How can a small helical protein cover exposed hydrophobic side chains while also satisfying the charges around them? This site on 5-hydroxyisourate hydrolase from Sordariomycetes poses that problem, with leucines and prolines on its strands and acidic, basic and polar groups nearby.

Target sequence: MATQTKDRITCHVLDTSAGKPARNVRVQLSTTIPSPATTSGSASPGAPSGGILKEFESTTDEDGRVKSWLPFSSATSSGEVPVYTLDDVLGEIEATSTSSVTSSRWTLTFDTASYFGGEDETFFPEAVVVFTVKRGQHYHVPLLLSPYSYTTYRGS

Starting binder, 72 residues: SIFSDDERALLHFLDDLYENAEGQDLQLAEQLLQHAIQVFYRFVEKHGASEALEKAFEDFKKRFQALLEAKQ

The two are predicted to dock like this:
Amino acid sequence: MATQTKDRITCHVLDTSAGKPARNVRVQLSTTIPSPATTSGSASPGAPSGGILKEFESTTDEDGRVKSWLPFSSATSSGEVPVYTLDDVLGEIEATSTSSVTSSRWTLTFDTASYFGGEDETFFPEAVVVFTVKRGQHYHVPLLLSPYSYTTYRGS
Amino acid sequence: SIFSDDERALLHFLDDLYENAEGQDLQLAEQLLQHAIQVFYRFVEKHGASEALEKAFEDFKKRFQALLEAKQ
């Protein structure tokens, strides 16, 4: 195995109020993959309406970056430790897609309250970024963060 | 190093903003420059600025302006 490479979804948190990288920020990355069991067309944003939730976690390093993900340790109700990787989940989505332009919807959640020292220290106790991921593409998501605002965009 | 730890952290942060701006359209790159300017002056207000830091920031602004011109 070569040295560790970056996962296909990365992020970079910069603290614009302090002028430094935002270190040790807890970040979750999630998606819902379709279940073949339902055709009802019902959509509930927070519930698995025939979908299976896949969650990952990481923390930003001393440069404020997340380059790789681990499965979220409390993601399963059975108490089992998840072992899937981001590549496994992306591969499953791509293998079940009938279209080369199919995209999946992903969510990054940044625990900004803990970073700033409490919910009373920021207007944004969390920052939530929803974005699309297309087959075969890499996505970098910068977050310029202060207690009063945040800015995000697709980086390079 | 002629820079303090705080000054080095600021210069690293500014380089990160420049790198983020390289792949962006003009409007977003301009917003990133405004963030850089605001962060620098907040730093100076809080810590002061050495001559070396002021020169480094002037050089940074020149590099960033050249980047913006290239995007037009």

The binder meets the site with two helices and the loop between them. Each round edits the working design, meaning the best variant so far. All structures and outcomes here are computed, and none has been checked by experiment.

## Round 1

Q: Good or bad for binding: aspartate 16 to asparagine with histidine 35 to serine?

A: Bad, by prediction. In the binder's first helix, Asp16 touches target His12 and Leu14 and forms a salt bridge with Arg65; in its second, His35 rests against target Leu144. The variant cannot be placed reliably. Lost charge pairing or reduced packing could be responsible.

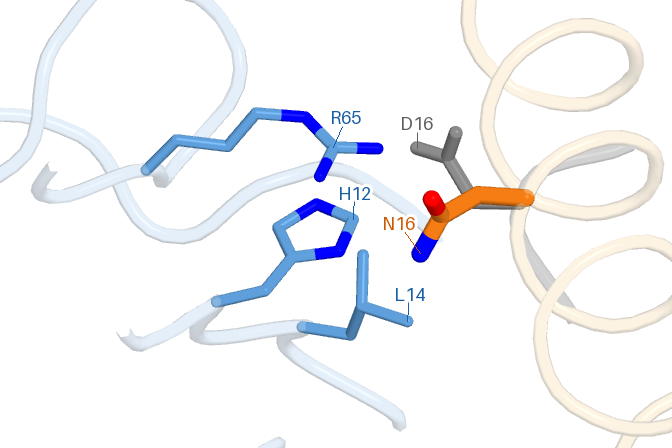
Aspartate 16 to asparagine, overlaid on the earlier pose, with the old side chain gray, the new orange, and target His12, Leu14 and Arg65 blue. In every panel, a dashed line is a polar contact in that particular model; some don't hold up in repeat predictions, and the text doesn't count them.

## Round 2

Q: True or false: changing asparagine 20 to aspartate leaves binding about the same?

A: False; predicted binding improves, and Asp20 joins the working design. This first-helix position keeps its hydrogen bond to target Tyr153 and now lies against that ring instead of Pro142. A carboxylate may accept the hydrogen bond more strongly than an amide.

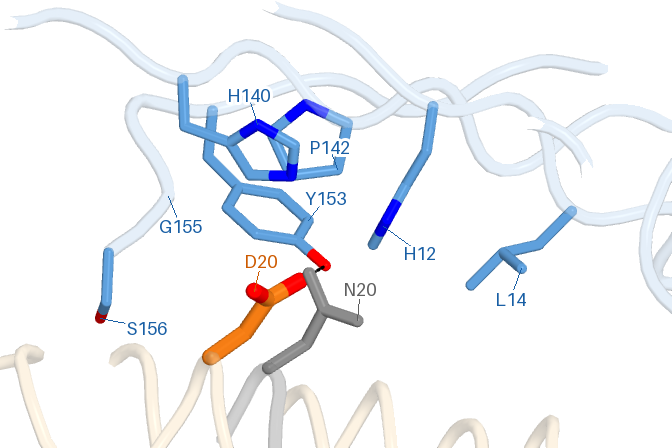
Asparagine 20 to aspartate, near target His12, Pro142 and Tyr153.

## Round 3

Q: Is a variant with leucine 17 to glutamate and aspartate 20 to asparagine worth ordering?

A: No; predicted binding drops sharply, and no dependable pose emerges. The second edit undoes the previous gain. The first puts a charge where first-helix Leu17 meets hydrophobic target Leu144, which probably adds to the damage.

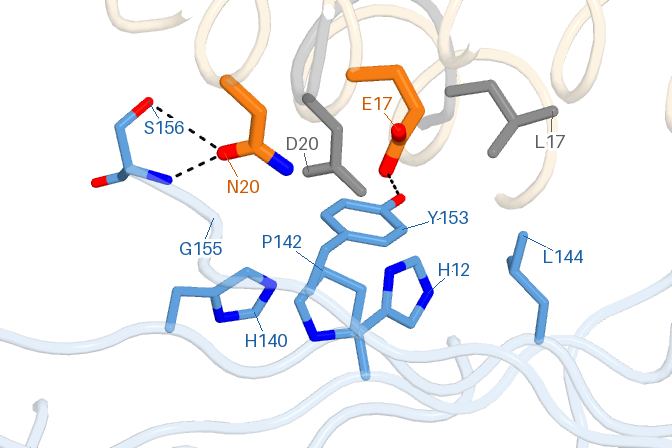
Leucine 17 to glutamate and aspartate 20 to asparagine, near target Pro142, Leu144 and Tyr153.

## Round 4

Q: Might leucine 32 to phenylalanine weaken binding?

A: Yes, poorer binding is expected. Leu32, in the second helix, touches target Tyr153. Phenylalanine also reaches target Leu144, but binder His35 loses that contact and binder Arg42 leaves target Ser17. The larger ring may disturb its neighbors, outweighing new contacts made by binder Asp20.

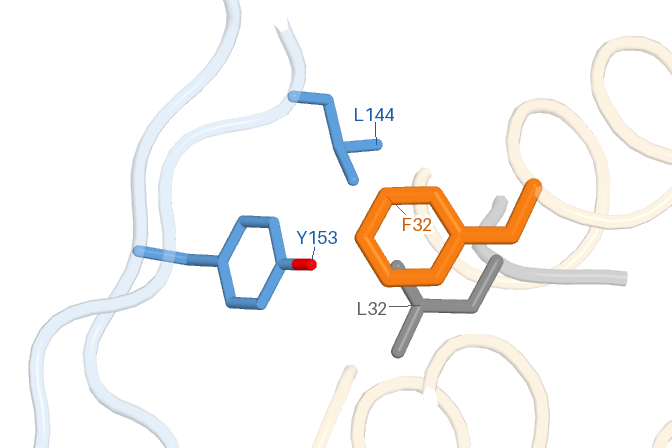
Leucine 32 to phenylalanine, beside target Leu144 and Tyr153.

## Round 5

Q: Do alanine 9 to aspartate and histidine 12 to arginine leave the target held more firmly?

A: Yes, far more firmly in the model, and both edits carry forward. On the first helix, Ala9 only grazes the target and His12 makes no lasting contact. Now Asp9 lies against target Lys20 and forms a salt bridge with Arg23, while Arg12 lies against target Pro21 and pairs with Asp63. These complementary charges seem to outweigh the closeness of binder Arg12 to target Arg23, though this round cannot divide the credit.

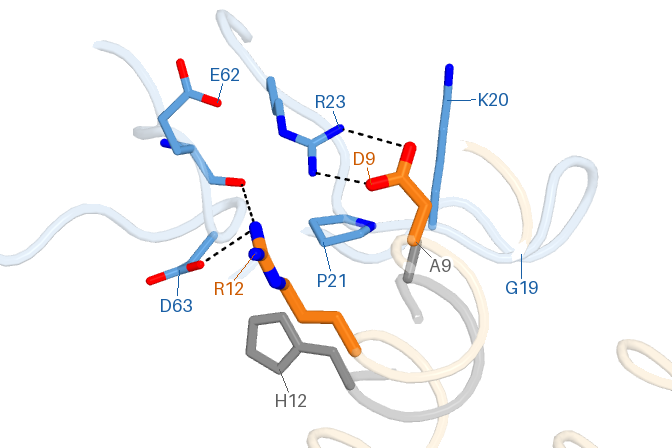
Alanine 9 to aspartate and histidine 12 to arginine, near target Lys20, Pro21, Arg23 and Asp63.

## Round 6

Q: Phenylalanine 13 to arginine with aspartate 20 to valine: good or bad?

A: Very bad for predicted binding, with no trustworthy pose. First-helix Phe13 nestles among target Leu14, Thr16, Gly19 and Lys20, where a charged side chain probably fits poorly. Valine also cannot supply the side-chain hydrogen bond to target Tyr153, so either edit could be costly.

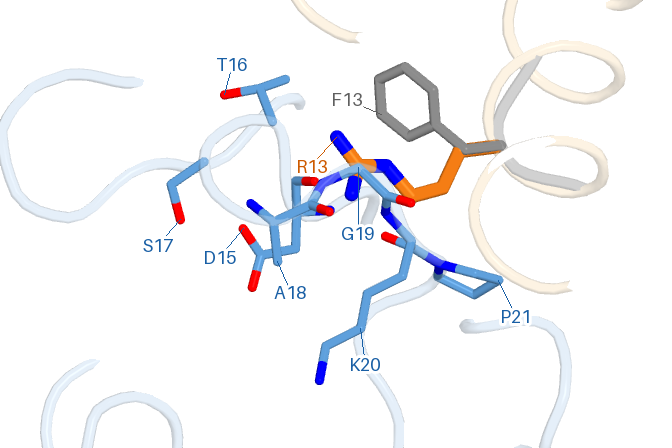
Phenylalanine 13 to arginine, overlaid on the earlier pose, near target Thr16, Gly19 and Lys20.

## Round 7

Q: A variant with phenylalanine 13 to leucine and leucine 32 to isoleucine matches the working design. True or false?

A: False; it is predicted to bind far worse. Leu13 keeps target Leu14, Gly19 and Lys20 but loses Thr16, while Ile32 still touches target Tyr153. That points toward the missing ring, without clearing the second edit.

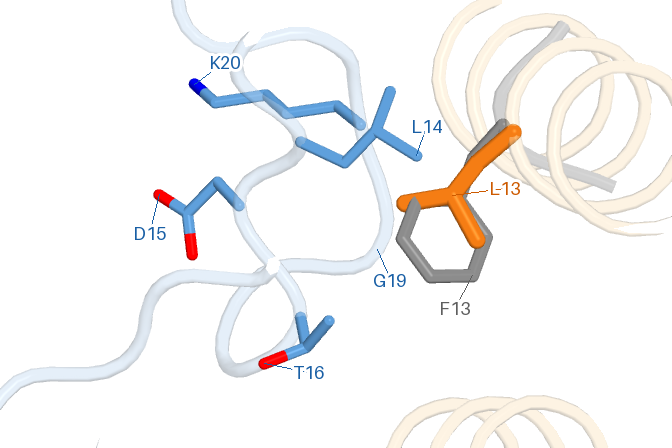
Phenylalanine 13 to leucine, among target Leu14, Thr16, Gly19 and Lys20.

## Round 8

Q: Should we expect poorer binding from leucine 17 to isoleucine?

A: No; computed binding is similar, and Leu17 stays. Both isomers contact target Leu14 and Leu144, suggesting that this hydrophobic patch tolerates a change in branching.

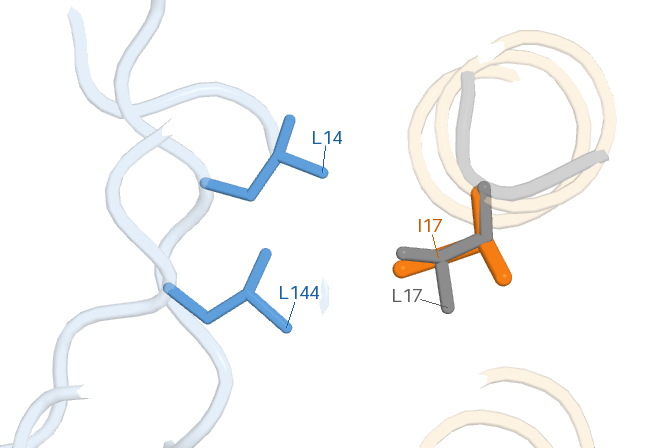
Leucine 17 to isoleucine, against target Leu14 and Leu144.

## Round 9

Q: Does the grip tighten with phenylalanine 13 to histidine and histidine 35 to isoleucine?

A: No, the modelled grip is much looser. His13 retains target Leu14 and Gly19 but loses Thr16 and Lys20, while Ile35 keeps target Leu144 and adds Thr151. Binder Arg42 also loses its hydrogen bond to the target Thr16 backbone. The smaller, more polar ring is a plausible cause, although the edits are not separated.

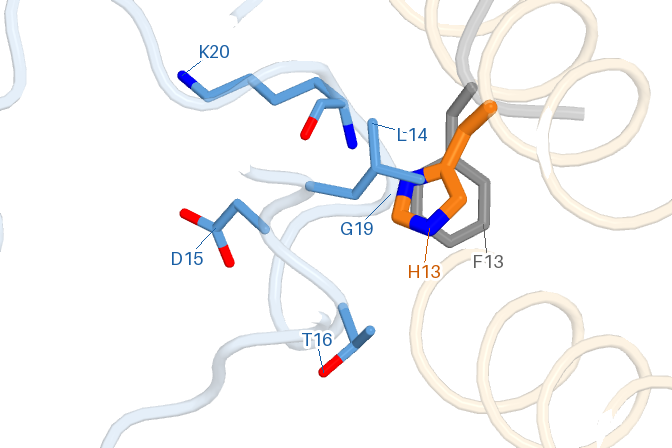
Phenylalanine 13 to histidine, among target Leu14, Thr16, Gly19 and Lys20.

## Round 10

Q: Is phenylalanine 13 to glutamine good or bad for binding?

A: Very bad, the model predicts. Gln13 hydrogen-bonds to target His12 and touches Leu14 and Pro21, but gives up Thr16, Gly19 and Lys20. Binder Leu10 also loses its backbone hydrogen bond to target Gly19. This lone edit isolates position 13, and suggests that the ring helps seat the neighboring stretch of helix.

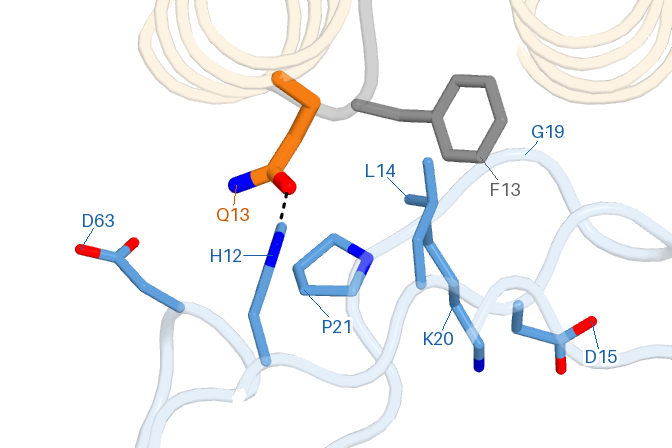
Phenylalanine 13 to glutamine, near target His12, Leu14, Gly19 and Pro21.

## Round 11

Q: True or false: aspartate 9 to histidine makes little difference?

A: False; predicted binding is worse. His9 still rests on target Lys20, but the salt bridge to Arg23 disappears. A mostly neutral ring apparently cannot replace the negative charge.

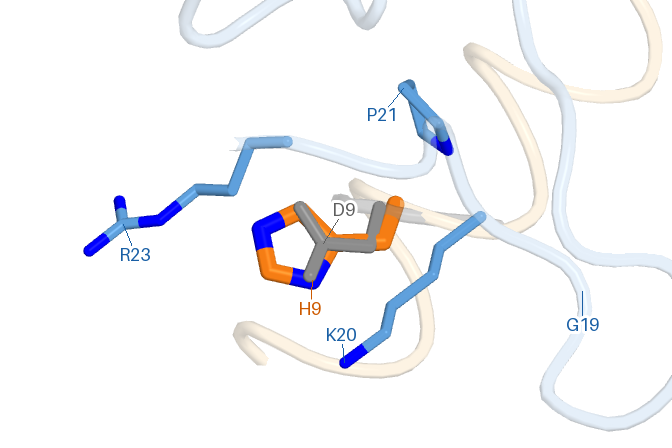
Aspartate 9 to histidine, near target Lys20 and Arg23.

## Round 12

Q: If we order leucine 17 to isoleucine with tyrosine 18 to leucine, do we get a better or worse binder?

A: Neither; the prediction is about the same, and the working design stands. Ile17 again covers target Leu14 and Leu144. Position 18, on the first helix, has no stable target contact with either side chain, which probably explains its tolerance.

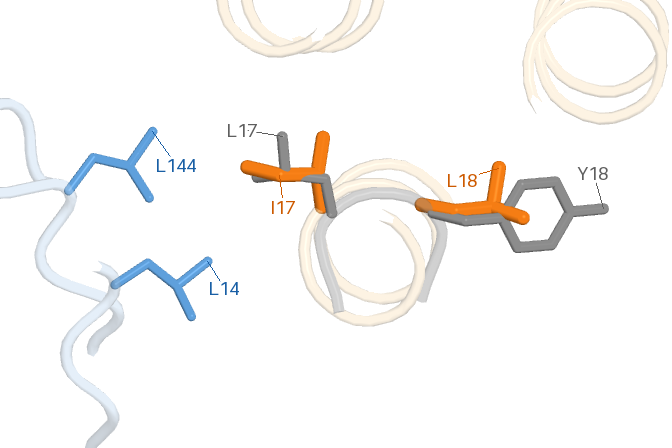
Leucine 17 to isoleucine and tyrosine 18 to leucine, with target Leu14 and Leu144.

## Round 13

Q: Might leucine 10 to proline with leucine 17 to valine bind more poorly?

A: Yes, much poorer binding is expected, and the pose is uncertain. Binder Leu10 shares a backbone hydrogen bond with target Gly19, and proline may distort the helix there. Valine, being shorter, may also cover target Leu14 and Leu144 less well.

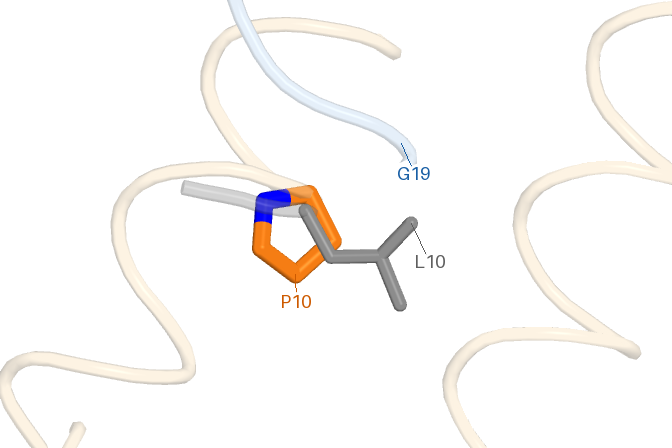
Leucine 10 to proline, beside target Gly19.

## Round 14

Q: Is the target bound more firmly after glutamine 24 to tryptophan and phenylalanine 43 to valine?

A: No, far less firmly by prediction. In the binder's loop, Trp24 keeps the hydrogen bond to the target Arg154 backbone and adds packing against Tyr153 and Arg154. Second-helix position 43 only brushes the target before and after. Binder His35 loses target Leu144, but the contacts do not readily explain so large a drop.

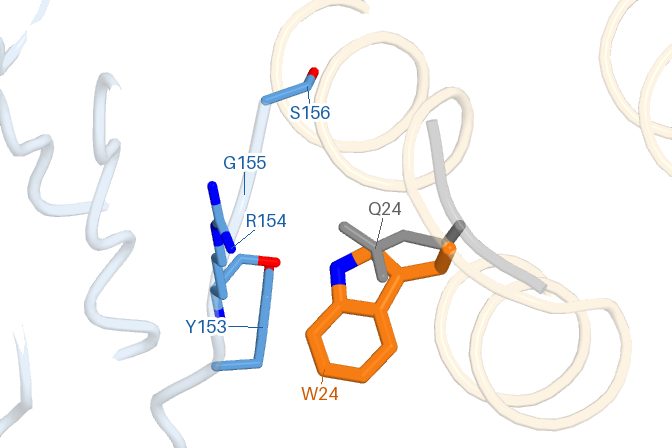
Glutamine 24 to tryptophan, near target Tyr153 and Arg154.

## Round 15

Q: Good or bad: leucine 10 to threonine with valine 39 to serine?

A: Neither, in the model, so the edits are not kept. Thr10 still hydrogen-bonds to the target Gly19 backbone. Second-helix Ser39 keeps valine's contact with target Thr16 and adds a hydrogen bond to its backbone, while binder Asp6 gains a salt bridge with target Lys20. New polar contacts may offset lost hydrophobic surface.

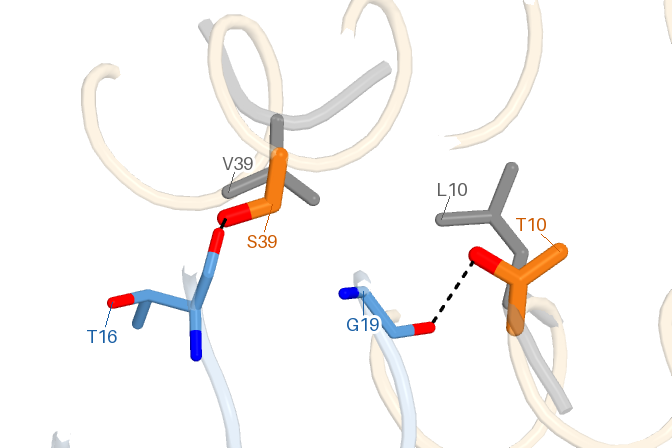
Leucine 10 to threonine and valine 39 to serine, with target Thr16 and Gly19.

## Round 16

Q: Aspartate 9 to glycine binds about as well as the working design. True or false?

A: False; computed binding is weaker. Gly9 merely skims target Gly19, Lys20 and Pro21 and cannot pair with Arg23. As with histidine, the missing salt bridge is the likely cost, and glycine may also loosen the helix.

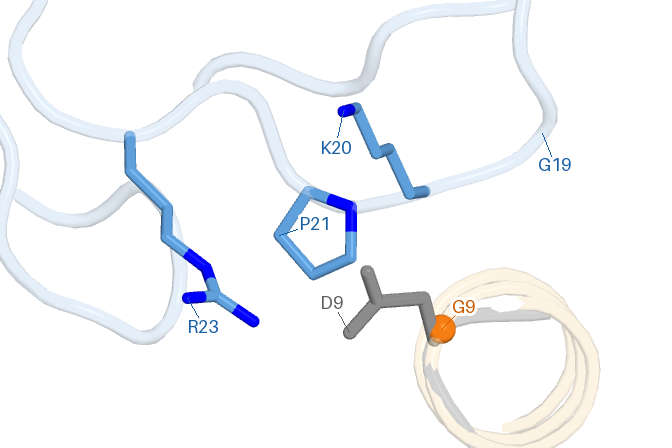
Aspartate 9 to glycine, near target Gly19, Lys20, Pro21 and Arg23.

## What the target wants

The best design comes from round 5 and is predicted to bind far better than the start. It carries alanine 9 to aspartate, histidine 12 to arginine and asparagine 20 to aspartate.

Final sequence: SIFSDDERDLLRFLDDLYEDAEGQDLQLAEQLLQHAIQVFYRFVEKHGASEALEKAFEDFKKRFQALLEAKQ

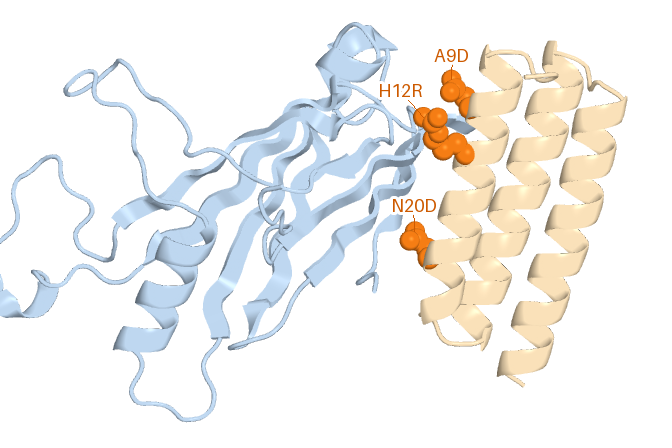
The final complex, with the target pale blue, the binder pale orange, and side chains that differ from the start as orange spheres.

The predictions favor a hydrophobic center on the binder's first helix: phenylalanine at 13 against target Leu14, Thr16, Gly19 and Lys20, and leucine or isoleucine at 17 over target Leu14 and Leu144. Around it they favor complementary polar groups, with binder Asp9 facing target Arg23, Arg12 facing target Asp63, Asp16 and Glu19 facing target Arg65, and Asp20 bonding to target Tyr153. On the second helix, Leu28 and Leu32 cover target Tyr153, and His35 covers target Leu144. The binder tolerates leucine at 18, and threonine at 10 together with serine at 39.

The predictions argue against replacing binder Phe13, removing the negative charge at 9 or 20, or enlarging Leu32 to phenylalanine. Charge at 17, proline at 10, neutralizing Asp16, and tryptophan at 24 with valine at 43 also look best avoided, though that evidence comes only from paired edits.